Student: A lone tryptophan stands out at the binding site on this target, an mRNA interferase from Actinomycetota.
Target sequence: MNPGTIWYAKPDPTVGREQTGRRPVLVVSSSDFARNIPDLVVAVPLTSRDRGLRHHISVVGDDTNLESETWALCEQVRAISRSRLDRMVGTVDRATLEAVRGVIATFLDL
Starting nanobody: QVQLQESGGGLVQAGGSLRLSCTTSGLTNDDYILSWFRQAPGEEREFVGAIVAIVGSTDYADSVKGRFTISRDNAKNTFYLQMNSLKTEDTAVYYCAARNINSRSSGKIYQYWGQGTQVTVSS

Predicted starting complex, target first:
């Protein structure tokens, strides 16, 4: 999975039946991560709800293919199984990816 | 109240160098992507490069990689475009712009723009 790609992710089947449905996620893991740990991606959930928080990053790009204004929930970054990635939706611009990674880096004091 | 102002444009010989400055005011935090764009006559405005303020990482269009460098001086509220190995194809009006990373204003990606500075590269 290439960094900066947007996918719909299936619900985690081990959590039981949640009514959250498929949720778009932004892949933030590096190409090196993908090569060395091919069964996982590190991703950030996306939402169409603007809560006005500094760490919710506006998802921008000519090819996002998202129907509405969308934000990346950087505080919810997580590893997910690659098998949960159902359909590729689009891509973000490089600046969006770097901003999302940058906010996550500040969470880790890097 | 946010204002961006370019300076440093001019006439330069091919193979030469030029440094553009963009002075910013009213950007009170690091929640911005600070970018350079350019527009040649009869062409659409094109992305040149950007710096992500919170981490200092940069990205460049393929046409300028290795020749152009973006840097920032926070004490002077200024970011720069160092242009080396200039080609006649680099002739354009150069604009600086700022984009908020956590909001969009009325569908605009870049909310703030300078007025532009002309760069002319002669052979």
How should I read the trials?

Tutor: All structures are modelled, so every effect on binding is a prediction. Numbering is sequential along each chain. Each trial makes substitutions in the incumbent, the best nanobody so far.

Student: S57Y, R99L and R104Y would impair recognition of the target. True?

Tutor: True, predicted recognition suffers greatly. In the incumbent, CDR2's S57 hydrogen-bonds to target E98, while CDR3's R99 pairs with target D93 and R104 hydrogen-bonds to target S58 and V59. The variant has no reliable placement, perhaps because those polar links are disrupted.

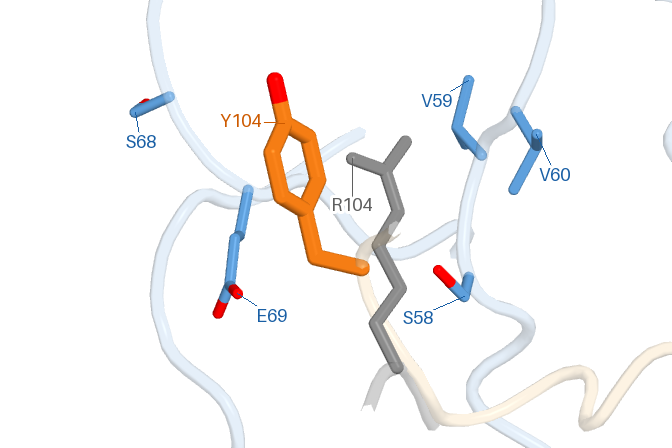
R104Y near target S58, V59 and E69, with the old side chain gray, the new orange and target residues blue. Only one of the repeated predictions is pictured each time, with dashes for its possible hydrogen bonds; some don't hold up in repeat predictions, and the text doesn't count them.

Student: What consequence do N29D, I54L and S57I have for binding?

Tutor: Predicted binding strengthens, making this the incumbent. CDR1's position 29 still grazes target R54, and CDR2's L54 keeps the packing on target G102 and V103. Binder I57 trades a hydrogen bond for packing against target E98, while binder V55 loosens from target G102. These contacts don't clearly explain the gain.

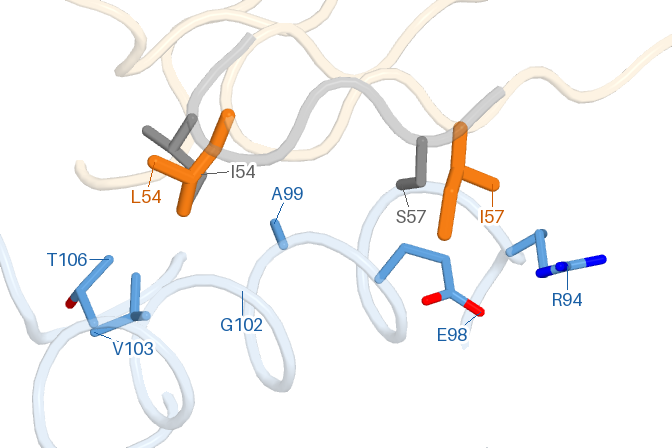
I54L and S57I near target E98, G102 and V103.

Student: Is the D59L, S103P, R104S variant a stronger binder than the incumbent?

Tutor: No, it is predicted to be far weaker, with no dependable pose. CDR2's D59 normally rests on target R94, and R104 bonds to the target's S58 strand. Proline may also distort CDR3 where it grazes that strand.

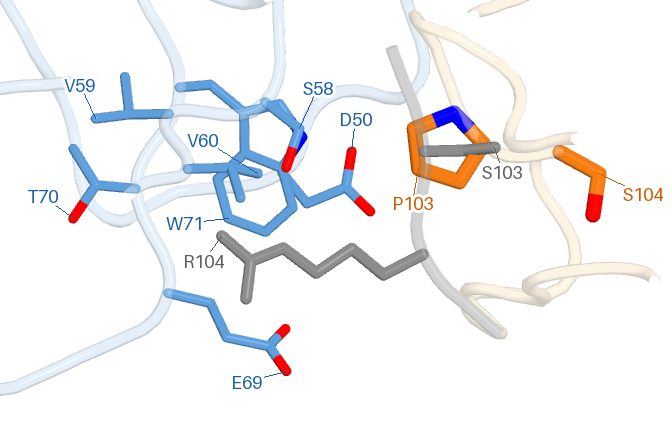
R104S and S103P near target S58, V59 and E69.

Student: D29A, D59A and N102G would impair recognition. True?

Tutor: True, severely, in the prediction; the complex becomes uncertain. Two acids near target arginines disappear, as does the CDR3 asparagine that packs on target R54 and hydrogen-bonds to its backbone.

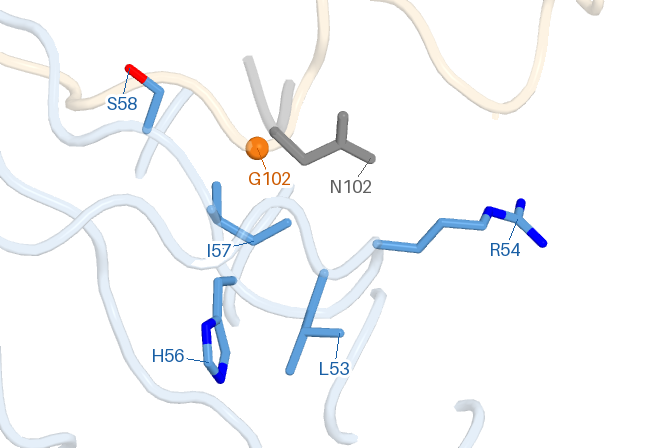
N102G near target L53, R54 and H56.

Student: What do L54G, I57S and R99Y do to binding?

Tutor: Modelled binding weakens sharply, leaving no clear pose. Glycine removes the side chain covering target G102 and V103, and tyrosine cannot form a salt bridge with target D93. I57S merely restores the starting serine.

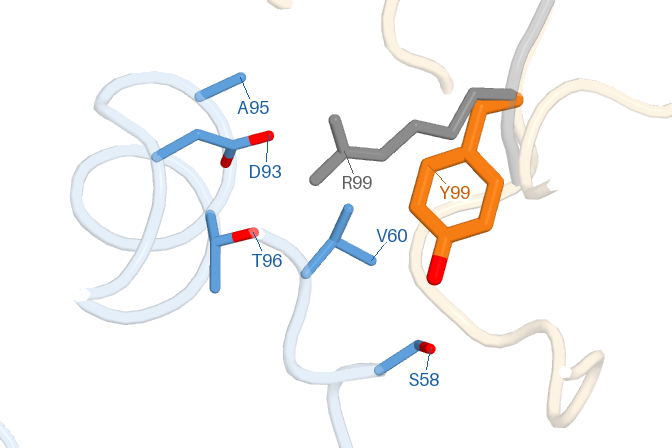
R99Y near target V60, D93 and T96.

Student: Does the I57V, I101E, S103R variant bind more strongly?

Tutor: No, far more weakly by prediction, with no settled fit. CDR3's I101 nestles against target I57 and A99, where burying a charge is probably costly. The other substitutions shrink a contact with target E98 and add bulk beside target S58.

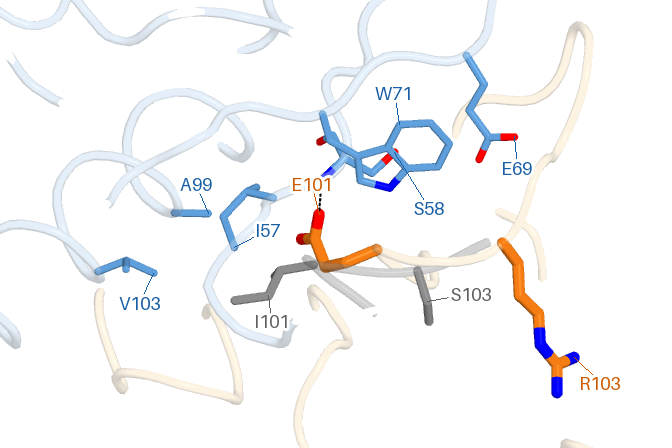
I101E and S103R near target I57, S58 and A99.

Student: D29G, I33L and L54F would impair recognition. True?

Tutor: True, a large loss is predicted, and the placement is unreliable. CDR1's I33 packs on target A95, and L54 on target G102 and V103. Reshaping both may spoil the fit to this helix, while glycine removes an acid near target R54.

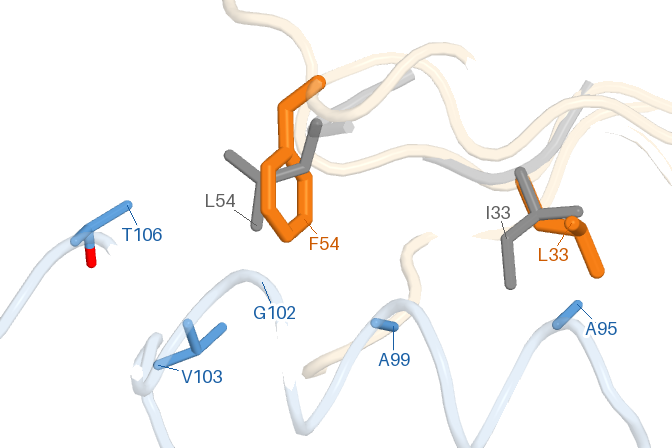
L54F and I33L near target A95, G102 and V103.

Student: What follows from D29W, S103F and I109F?

Tutor: Much weaker predicted binding, without a convincing pose. Aromatic rings replace light contacts with target R54 and S58, and CDR3's isoleucine against target V60. Crowding is possible but unproven.

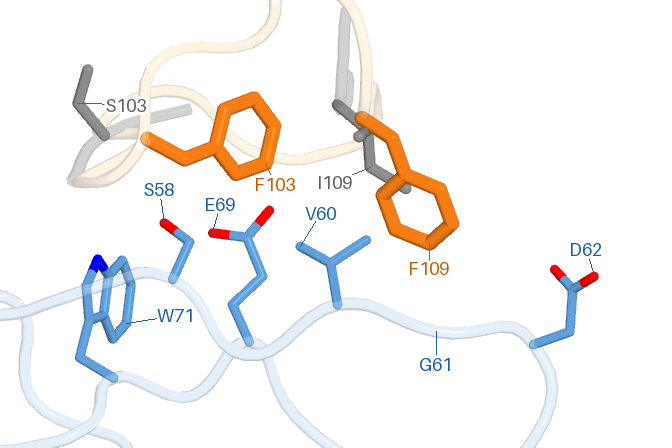
I109F and S103F near target S58, V60 and W71.

Student: Is the D31N, G107K, I109L variant stronger?

Tutor: No, it is predicted to be much weaker and finds no firm placement. CDR1 gives up D31's salt bridge to target R54, and CDR3 changes beside target E69 and V60. The responsible substitution is unclear.

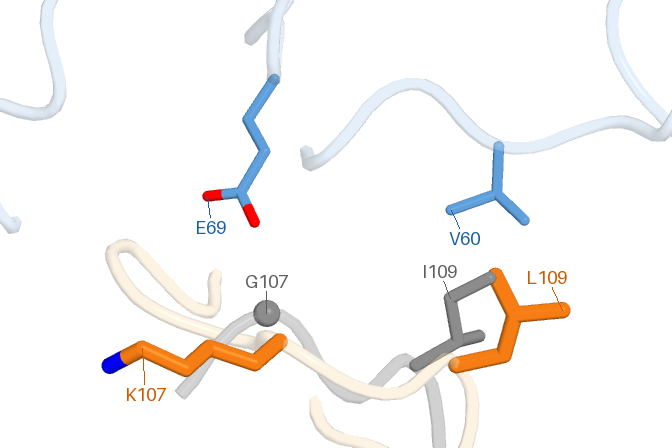
I109L and G107K near target V60 and E69.

Student: D29N, I33Y and I57L would impair recognition. True?

Tutor: True, heavily, as modelled, with no trustworthy pose. D29N restores a starting residue, so suspicion falls on the bulky tyrosine against target A95 or the differently branched leucine against target E98.

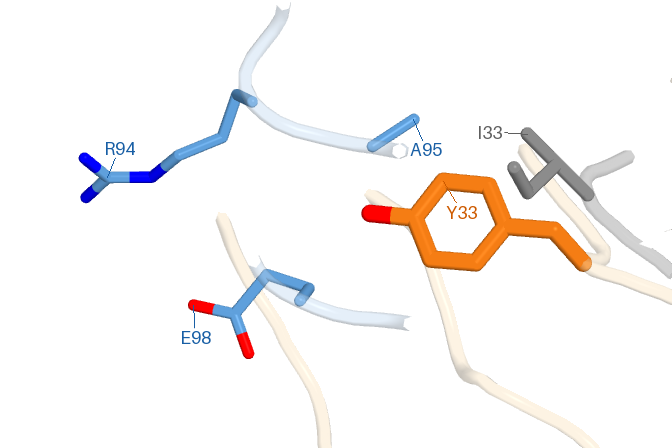
I33Y near target R94, A95 and E98.

Student: How do D31E, R99Y and G107D affect binding?

Tutor: Computed binding falls steeply, and the pose is unresolved. The acid facing target R54 lengthens, R99's bonds to target D93 and T96 are sacrificed, and a new acid near target E69 could be repelled.

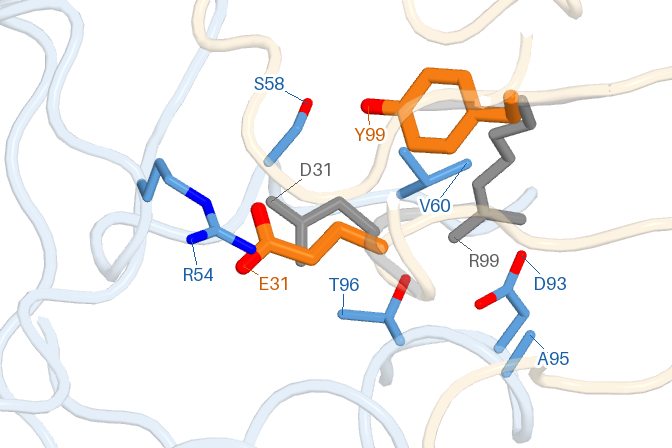
R99Y and D31E near target R54, D93 and T96.

Student: Is the V52T, V55A, N102Y variant stronger?

Tutor: No, far weaker in the model, which cannot place it confidently. Threonine adds polarity where CDR2's V52 packs on target A95, E98 and A99, and alanine trims a marginal contact. Tyrosine may not fit where N102 bonds to target R54.

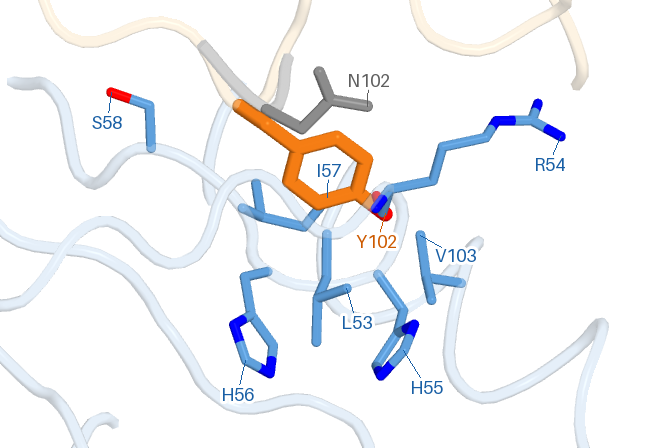
N102Y near target L53, R54 and H56.

Student: D31Y, N100R and I109G would impair recognition. True?

Tutor: Not true; predicted recognition improves, and this becomes the incumbent. Y31 exchanges a salt bridge for packing on target R54 and V103, while binder D29 takes over the charge pairing. Binder L54 reaches target T106, and binder R99 bonds to target S58's backbone.

There are apparent costs: CDR3's R100, formerly an asparagine without steady contact, sits near the like-charged target R54, and G109 only brushes target V60. Binder N102 and R104 also lose hydrogen bonds. No substitution can claim the gain alone.

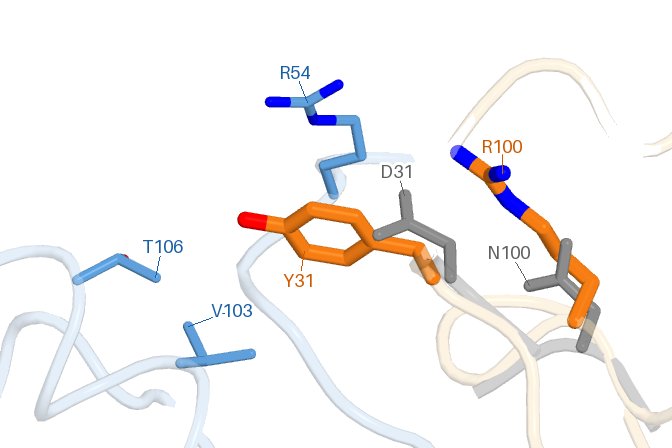
D31Y and N100R near target R54, V103 and T106.

Student: What consequence do L54H, R99T and S105F have?

Tutor: Predicted binding drops drastically, with no credible pose. Histidine brings polarity to the patch at target G102, V103 and T106, and threonine is probably too short to bridge target S58 and T96. Phenylalanine adds bulk where CDR3's backbone bonds to target E69.

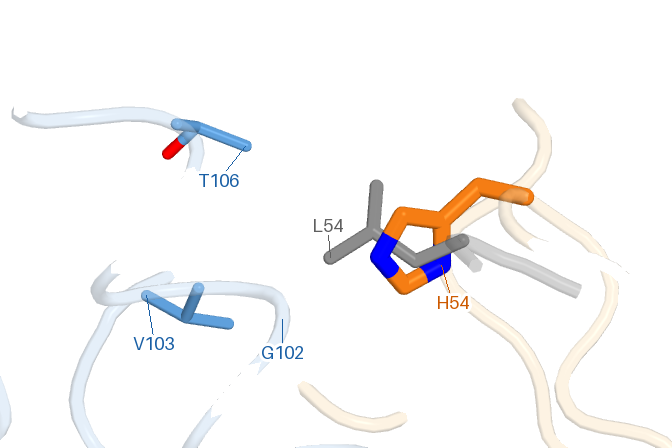
L54H near target G102, V103 and T106.

Student: Is the D29Y, I101M, S105N variant stronger?

Tutor: No, it is expected to be far weaker, its placement uncertain. It forfeits D29's salt bridge to target R54, swaps branched isoleucine for flexible methionine against target I57 and A99, and enlarges the serine beside target E69.

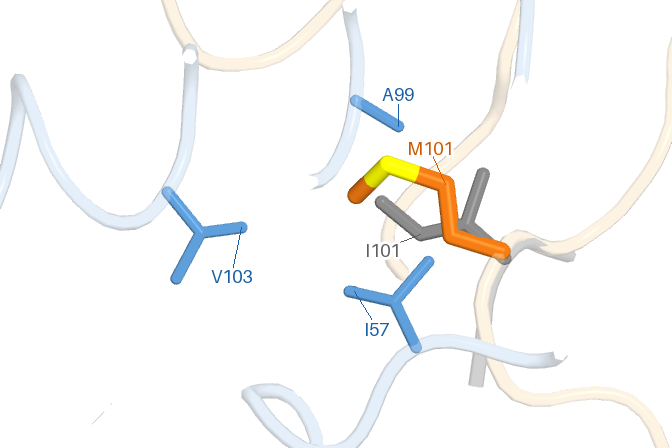
I101M near target I57, A99 and V103.

Student: Y31S, S103G and S105A would impair recognition. True?

Tutor: True, predicted recognition declines, though less drastically. S31 only skims target R54, losing tyrosine's packing there and on target V103. G103 keeps the backbone bond to target S58, but A105 loses the one to target E69, and binder R104 slips off the site's tryptophan, target W71.

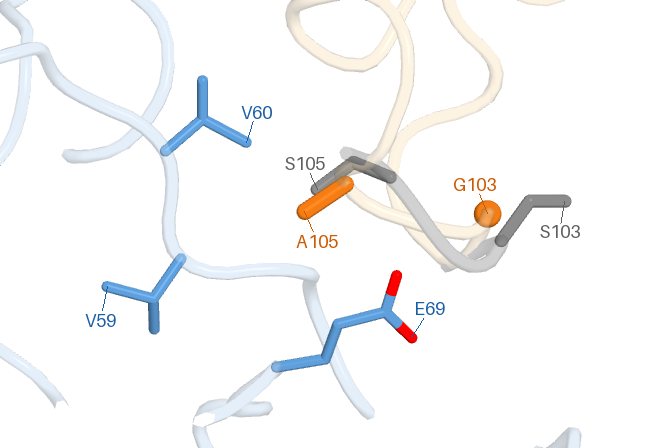
S105A and S103G near target V59, V60 and E69.

Student: What do Y31R, I101V and N102I do to binding?

Tutor: They weaken it greatly in the prediction, leaving the pose in doubt. Arginine could repel target R54, valine offers less to target I57 and A99, and isoleucine lacks the amide of N102, which now bonds to target L53's backbone.

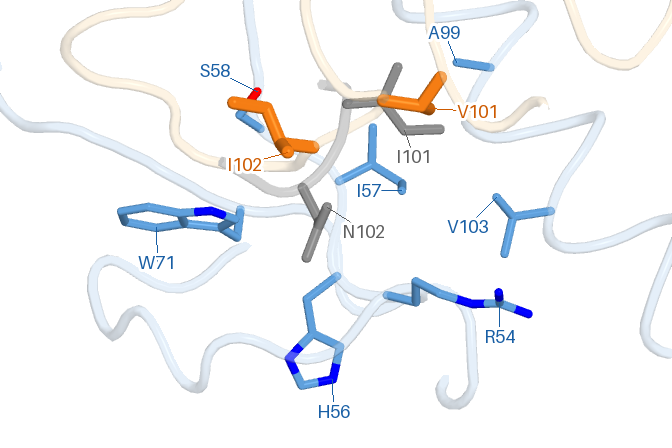
N102I and I101V near target R54, I57 and A99.

Student: Is the V55N, G56D, S103A variant stronger?

Tutor: Yes, it is predicted to be stronger and becomes the incumbent. In CDR2, N55 turns a glancing contact into a hydrogen bond with target E98's backbone, a plausible contributor, while position 56 still makes no lasting contact. A103 keeps the backbone bond to target S58, though binder L54 leaves target T106.

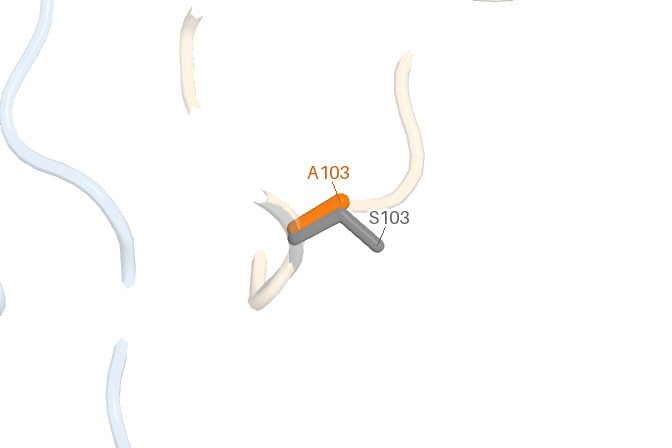
S103A in the nanobody's CDR3.

Student: Which design comes out best overall?

Tutor: That last variant, which has a confidently modelled interface and is predicted to bind far better than the start. It carries N29D, D31Y, I54L, V55N, G56D, S57I, N100R, S103A and I109G.
Final nanobody: QVQLQESGGGLVQAGGSLRLSCTTSGLTDDYYILSWFRQAPGEEREFVGAIVALNDITDYADSVKGRFTISRDNAKNTFYLQMNSLKTEDTAVYYCAARRINARSSGKGYQYWGQGTQVTVSS

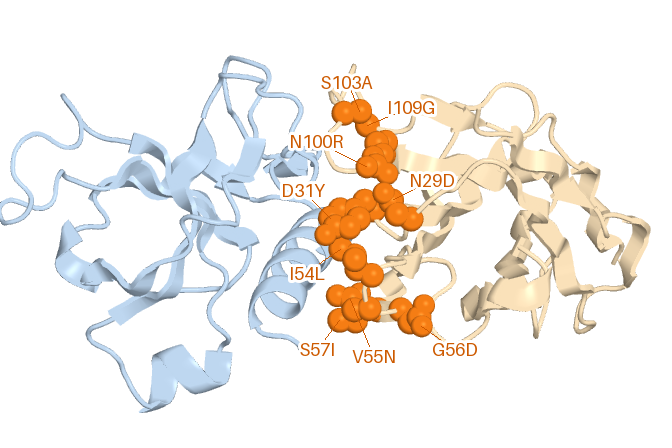
The final complex, with the target pale blue, the nanobody pale orange and changed side chains as orange spheres.

Student: So what does this target want from a binder?

Tutor: The predictions favor aliphatic side chains at binder 33, 52, 54 and 57 along the target helix from A95 to V103, with asparagine at binder 55 for hydrogen bonding. Beside target R54, they favor an acid at binder 29 and tyrosine at 31.

In CDR3, they favor R99 bridging target S58 and T96, I101 against target I57 and A99, N102 bonding to target L53 and W71, and R104 resting on that tryptophan. A small residue at binder 103 and serine at 105 accompany backbone bonds to target S58 and E69.

They argue against replacing binder R99, I101 or N102, or putting aromatic rings at binder 29, 33, 54, 103 or 105. Because substitutions always come in groups, each single-position preference remains an inference.